# Reshaping a minibinder against a cytidylate kinase-like protein

The surface this binder covers belongs to a cytidylate kinase-like family protein from Eubacteriales. It is largely helical, with a tyrosine-rich stretch that runs into acidic residues and another stretch where hydrophobic side chains sit among positive charges. All structures and effects on binding described here are computed, and none has been tested experimentally.

Target sequence: MKKIITISREFGSGGHDIGMEVAKRLDIPFYDHEIVDKAVAESGFTKEFVEEHGEYSSLSSVLLGTSAPFDSYYYAEDPQDKIFKIQRRIITKFAQEGPCVIVGRCANYILEQADIDSFDVFIRANIEKRMANVSDRVDLKGDELVKFLQKRDHKRRVYYRFYTKRKWGDYHDYNMMLDSGAIGKENCINLIIKAIGE

Starting binder, 75 residues: GDEEAIRRLGRARHRFKKKFAAAEVDRDLEGARRALAEFERAADAIPISPKHQFIKDDLIREARRDVEEFLRRSQ

The predicted pose of the binder on its target:
């Protein structure tokens, strides 16, 4: 039985690679933040905005032009809120098309709000393991590398809180939380696949 | 007319929501108070006609409620 799987993760924990390999072994689509962002940029909702006004200048006026003025003015929405709504529609569409793996972008929350069942996983690892995992990709060491990793996770916490009003990494929000630093990537992959009924 | 004012209010609200989310994550009570005060000042500086004043009033009330709830939960 194949399900929709969402992956949230600490930066450098290997969660992206784990999600990609799960999707490969199950022969289902894999959607990461780059794929979602590309789909947002190519959608009819954002092409007119980008072509006319640029990313931050007038997305709300394009969207408001297609909806009732009073409701739109009442909420006084910013272009970034409109982009999130488009992301929500795109993620919901991916999930409605069939089983898949979706990484990040508050996918667990978005699917829950859409009343679409998903298996929600959070991948973490201790700071030393995450430093080792990214050390050859990031030209930083010691305390500076720690600050870099903490800053990347902080941005994820703020993003998640901003859009969901929930705490990123709270165990109540996930069906499974895995420590890839302790059990390794292969065991994380196998546990996810076994949990969803293979 | 009021279209520009509503756009400015929306941008001010967005800036507040970002600062408030960061304050919540950091458990920064004073940061939340500062973010609210900044939003209130920005909103007060944006002129809007009487027929649309309720939009500004509603946004300020919403921000105050959210910050007050956060401060209450954090005691």
């Amino acid at each position: 039985m194949k399900k929709i799987i969402t992956i949230s993760r600490e930066f450098g924990s290997g969660g992206h690679d784990i999600g990609m390999e799960v999707a490969k072994r199950l022969d289902i689509p894999f959607y990461d933040h780059e794929i979602v962002d590309k789909a947002v940029a190519e959608s009819g909702f954002t092409k007119e905005f980008v072509e006319e006004h640029g990313e931050y200048s007038s997305l709300s006026s394009v969207l408001l032009g297609t909806s009732a003025p009073f409701d739109s003015y009442y909420y006084a929405e910013d272009p970034q809120d409109k982009i999130f709504k488009i992301q929500r529609r795109i993620i919901t569409k991916f999930a409605q098309e069939g089983p898949c793996v979706i990484v990040g972008r508050c996918a667990n929350y978005i699917l829950e709000q859409a009343d679409i069942d998903s298996f929600d996983v959070f991948i973490r690892a201790n700071i030393e393991k995450r430093m080792a995992n990214v050390s050859d990709r990031v030209d930083l060491k010691g305390d500076e590398l720690v600050k870099f990793l903490q800053k990347r996770d902080h941005k994820r916490r703020v993003y998640y809180r901003f859009y969901t009003k929930r705490k990123w990494g709270d165990y109540h929000d996930y069906n499974m939380m895995l420590d890839s630093g302790a059990i390794g990537k292969e065991n994380c992959i196998n546990l996810i696949i076994k949990a969803i009924g293979e | 007319g009021d279209e520009e004012a509503i756009r400015r209010l929306g941008r001010a609200r967005h800036r507040f929501k970002k600062k408030f989310a960061a304050a919540e994550v950091d458990r920064d009570l004073e940061g939340a108070r500062r973010a609210l005060a900044e939003f209130e000042r920005a909103a007060d500086a944006i002129p809007i006609s009487p027929k649309h004043q309720f939009i500004k009033d509603d946004l300020i009330r919403e921000a105050r409620r959210d910050v007050e709830e956060f401060l209450r939960r954090s005691q």

The binder's first helix lies against target residues including Val158, Arg161 and Phe162, while its third helix meets the target's Tyr73 and Tyr74. Each mutant is built on and compared with the current lead, the best design so far. All swaps are in the binder.

## 1. E24Y

Glu24, in the binder's first helix, rests against target Arg161 and forms salt bridges with it and Lys165. With tyrosine there, predicted affinity falls. The model finds no reliable pose, plausibly because a neutral ring cannot replace the charge pairing.

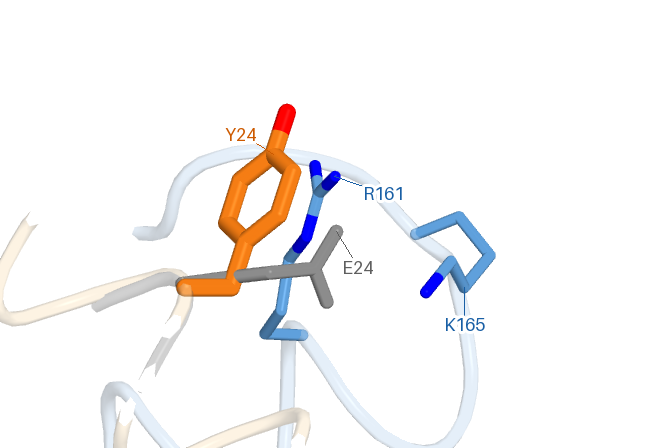
E24Y overlaid on the earlier pose near Arg161 and Lys165, with the old side chain gray, the new one orange and target residues blue. Throughout, dashed lines are the polar contacts of just the one model drawn; the description keeps to bonds found in a majority of the models.

## 2. I6F

Ile6, early in the first helix, touches target Ala76. The swap to phenylalanine is predicted to be tolerated, and the lead stays. The binder shifts and the ring meets target Tyr75, apparently trading one hydrophobic contact for another.

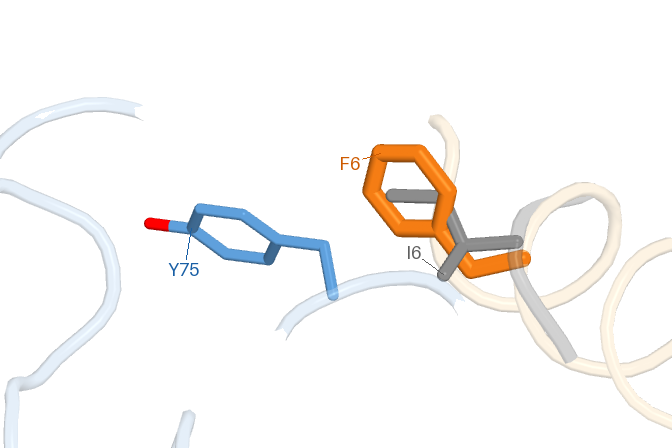
I6F near target Tyr75, with the old binder overlaid on the new pose.

## 3. L59F

Leu59, in the third helix, only grazes target Tyr74. The phenylalanine mutant is predicted to bind better and becomes the current lead. In an altered pose, Phe59 lies against target Tyr73 and Ala76, suggesting that the broad ring covers surface leucine misses.

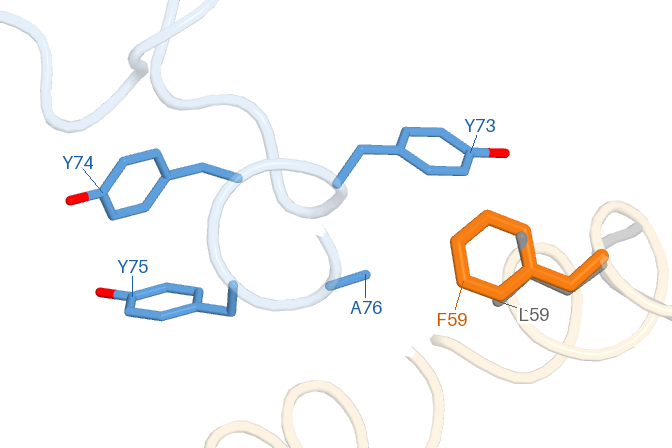
L59F with target Tyr73, Tyr74, Tyr75 and Ala76.

## 4. H14F

His14, in the first helix, contacts target Asp78, Gln80 and Phe162 and hydrogen-bonds to Gln80. Phenylalanine leaves predicted affinity about level and is not kept. It retains those neighbors and adds target Asp81, perhaps offsetting the lost hydrogen bond.

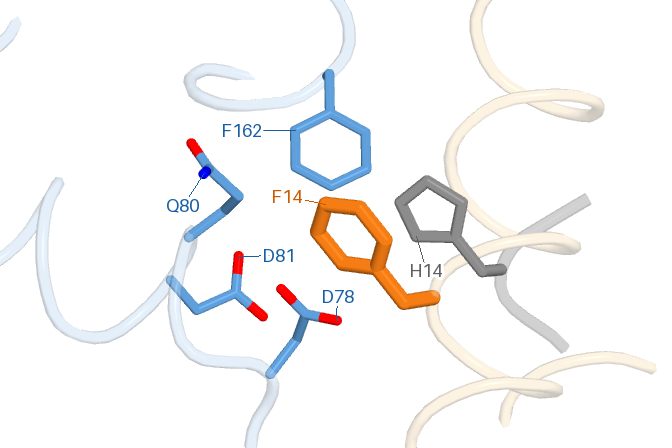
H14F with target Asp78, Gln80, Asp81 and Phe162.

## 5. F59I

The lead's Phe59 sits against target Tyr73 and Ala76. With isoleucine, the mutant is predicted to bind worse. The binder moves, bringing Ile59 to target Phe70 and binder Ile55 to target Tyr74. These contacts seem a poor substitute for the aromatic packing.

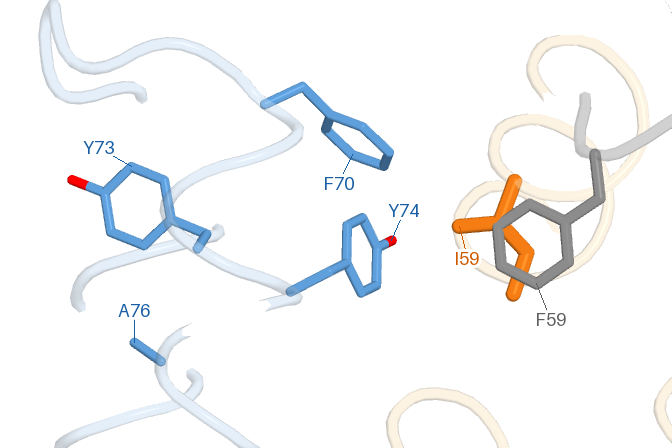
F59I with target Phe70, Tyr73, Tyr74 and Ala76.

## 6. H14L

Leucine replaces His14, the neighbor of target Asp78, Gln80 and Phe162. Predicted affinity falls. The pose changes, leaving Leu14 against target Ala76 and Asp78. Since phenylalanine is tolerated here, a flat ring may matter more than the hydrogen bond.

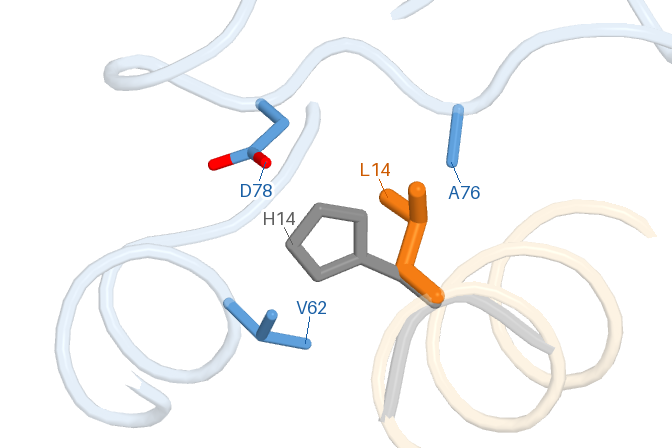
H14L near target Val62, Ala76 and Asp78, with the old binder overlaid on the new pose.

## 7. D26F

Asp26 ends the first helix, touching and hydrogen-bonding to target His154. By the model, the phenylalanine mutant is far less likely to bind. No dependable pose emerges, possibly because the new side chain cannot hydrogen-bond.

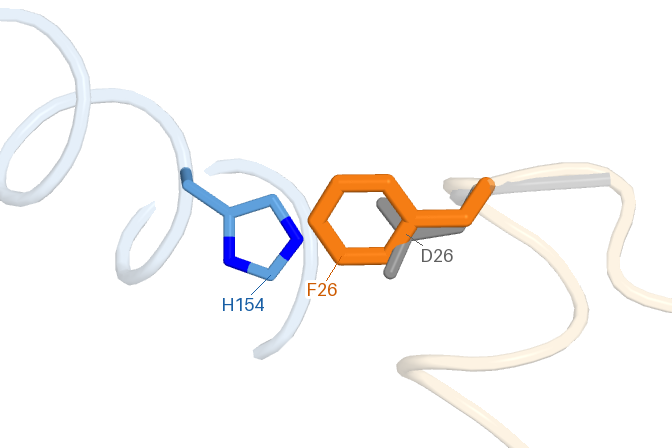
D26F overlaid on the earlier pose beside target His154.

## 8. E24A

Alanine takes the place of Glu24, which pairs with target Arg161 and Lys165. The swap is predicted to be severely damaging, and the binder's placement becomes uncertain. A small replacement now fares badly as well as a large one, pointing to lost charge as the cause.

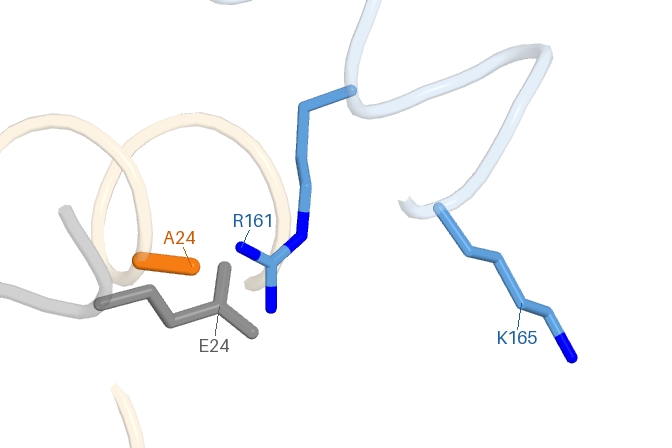
E24A with target Arg161 and Lys165.

## 9. R7F and F59M

Arg7, in the first helix, leans on target Tyr75, while binder Phe59 meets target Tyr73 and Ala76. With both swapped, predicted affinity falls sharply. The binder resettles with Phe7 on target Ala76 and Met59 on target Tyr75. Losing the ring at 59 may contribute, but the swaps' effects cannot be separated.

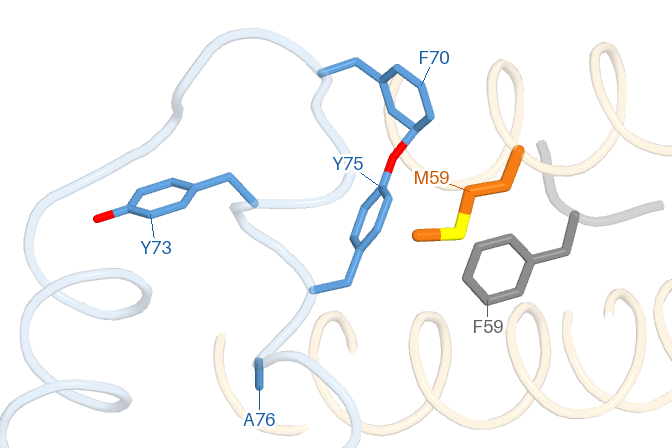
F59M with target Phe70, Tyr73, Tyr75 and Ala76.

## 10. R27I and R73M

Arg27, in a binder loop, has no consistent target contact, and Arg73, in the third helix, lies near the like-charged target Arg161. This mutant is predicted to bind much worse and has no trustworthy pose. Removing a repulsion might be expected to help, so the contacts do not explain the result.

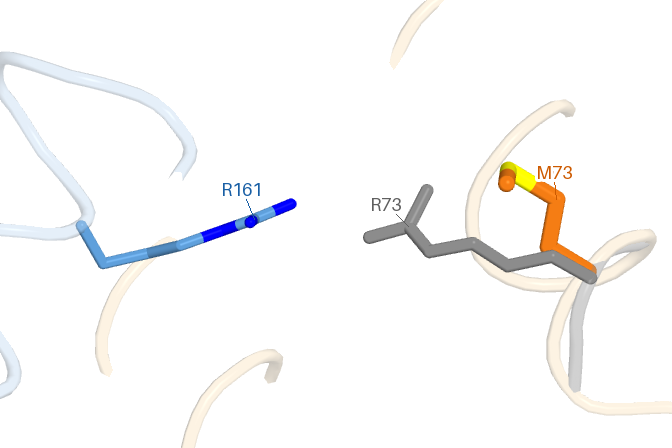
R73M overlaid on the earlier pose near target Arg161.

## 11. E3A

Glu3, near the start of the first helix, rests on target Tyr75. Predicted affinity hardly changes with alanine, and the lead stands. The pose shifts and Ala3 just brushes that tyrosine, suggesting the original contact contributes little.

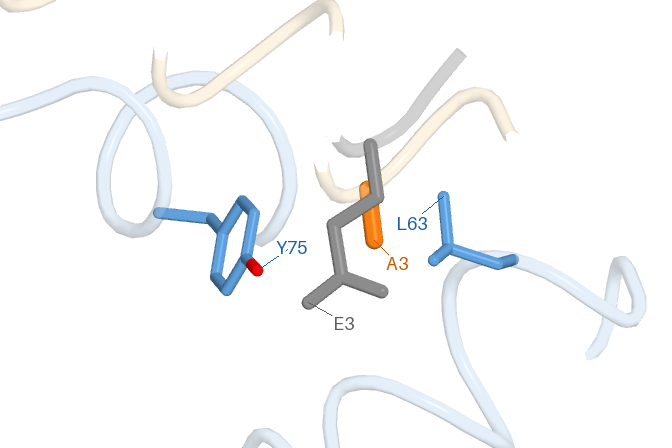
E3A with target Leu63 and Tyr75.

## 12. D26Y

Tyrosine replaces Asp26, the hydrogen-bond partner of target His154. The mutant is predicted to bind worse. Tyr26 still touches and hydrogen-bonds to the histidine, but binder Ala22 loses target Val158. The hydroxyl may explain why the loss is milder than with phenylalanine, while the ring's bulk may disturb nearby packing.

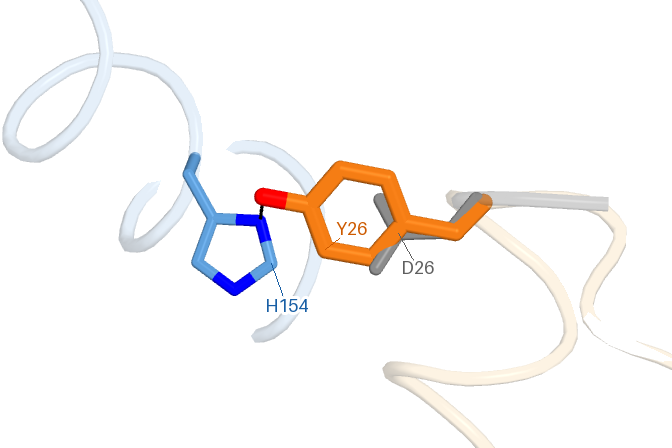
D26Y with target His154.

## 13. H52Y

His52, in the third helix, makes no lasting contact with the target. Tyrosine is predicted to be tolerated without benefit and is not carried forward. It finds no steady partner either, which probably explains the unchanged outcome.

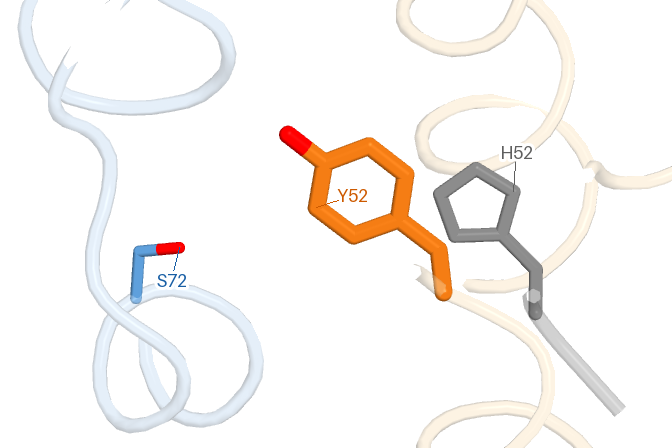
H52Y with target Ser72.

## 14. D26L

Asp26, bonded to target His154, now becomes leucine. Predicted affinity drops steeply, and the model cannot place the binder with confidence. Leucine, like phenylalanine, lacks a polar group, which supports the idea that the histidine needs a hydrogen-bond partner.

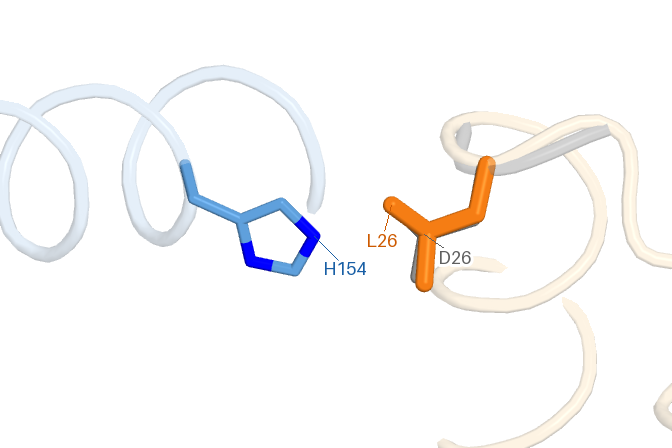
D26L overlaid on the earlier pose beside target His154.

## 15. E24F

Phenylalanine replaces Glu24, the salt-bridge partner of target Arg161 and Lys165. The model makes this mutant much less likely to bind. Phe24 still touches Arg161, but the bridges are gone. In the shifted pose, binder Lys18 hydrogen-bonds to the backbone of target Ser58 and touches target Leu59, while binder Arg73 moves clear of Arg161. These changes apparently cannot repay the lost charge pairing.

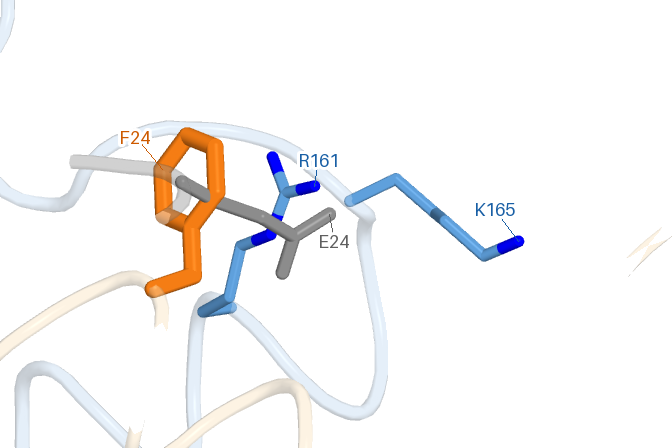
E24F with target Arg161 and Lys165.

## 16. K17R

Lys17, in the first helix, lies against target Phe162. Arginine is predicted to be advantageous and joins Phe59 in the current lead. Arg17 keeps that contact and adds a salt bridge to target Asp81, while binder His52 gains a hydrogen bond to target Ser72. Arginine's longer reach probably lets it serve both the ring and the acid.

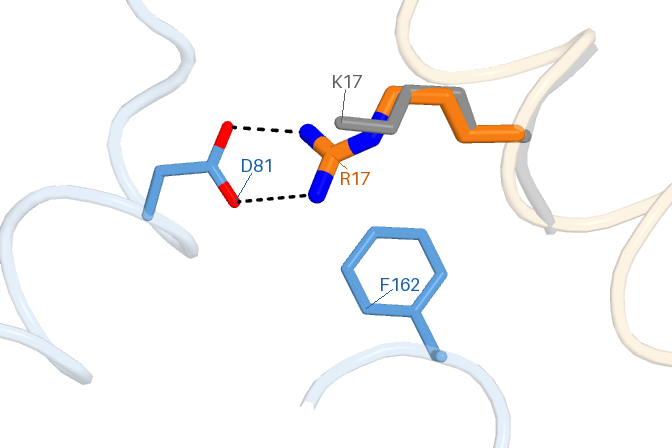
K17R with target Asp81 and Phe162.

## 17. A21W and E24S

Ala21, in the first helix, nestles against target Arg161 and Phe162, and binder Glu24 bridges to target Arg161 and Lys165. Together, the swaps are predicted to be highly damaging, and no reliable pose remains. Lost charge could suffice to explain this, though tryptophan may also crowd the interface.

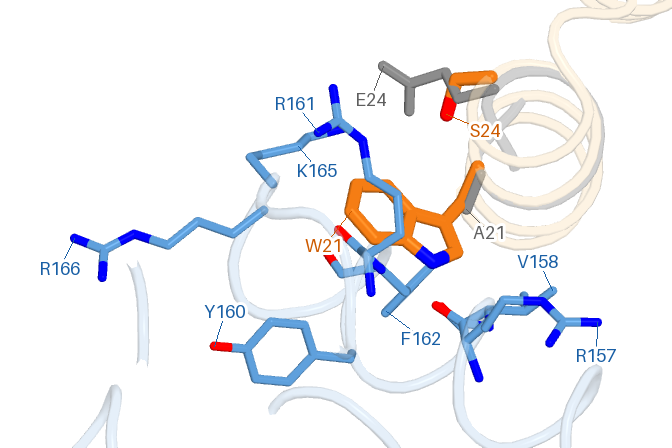
A21W and E24S overlaid on the earlier pose near target Val158, Arg161, Phe162 and Lys165.

## 18. H14F and K18W

In the current lead, His14 hydrogen-bonds to target Asp78 and touches it, Gln80 and Phe162. Binder Lys18, a turn along, also touches Phe162. With both swaps, predicted affinity rises, and this mutant takes the lead. Phe14 loses the hydrogen bond but adds target Asp81, and Trp18 spreads across target Val158, Tyr159 and Phe162. H14F alone is neutral in an earlier lead, hinting that tryptophan's hydrophobic coverage drives the gain, but K18W is never tested alone.

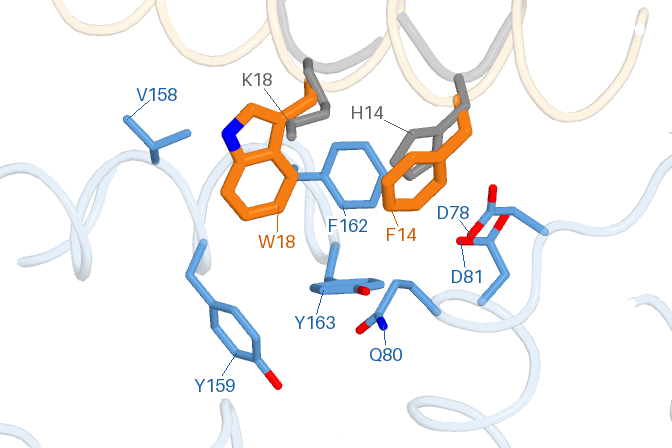
H14F and K18W with target Asp78, Gln80, Asp81, Val158, Tyr159, Phe162 and Tyr163.

## What this target wants from a binder

The best design carries H14F, K17R, K18W and L59F. It is predicted to bind far better than the start, with a confidently modeled interface.

Final binder: GDEEAIRRLGRARFRFRWKFAAAEVDRDLEGARRALAEFERAADAIPISPKHQFIKDDFIREARRDVEEFLRRSQ

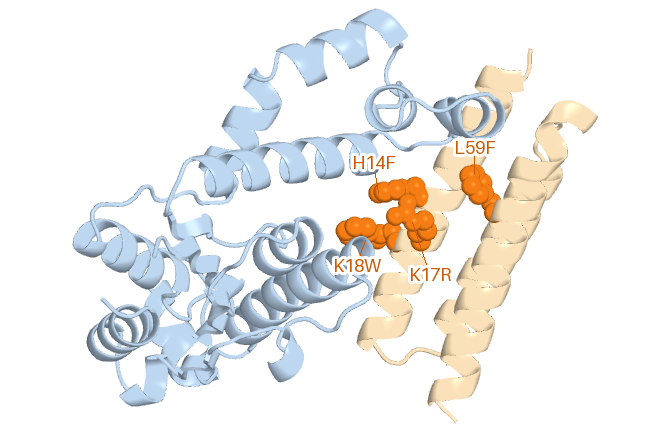
The final complex, with the target pale blue, the binder pale orange and changed side chains as orange spheres.

The predictions favor a first helix that combines polar anchors with broad packing. Glu24 pairs with target Arg161 and Lys165, Asp26 hydrogen-bonds to target His154, and Arg17 reaches target Asp81. Around target Val158 and Phe162, the favored design has a flat ring at 14, tryptophan at 18 and compact side chains at 21, 22 and 25. On the third helix, the predictions favor phenylalanine at 59, which joins binder Phe54, Ile55 and Asp58 around target Tyr73.

They argue against removing the negative charge at 24, putting hydrophobic or bulky residues at 26, or exchanging the rings at 14 and 59 for aliphatic side chains.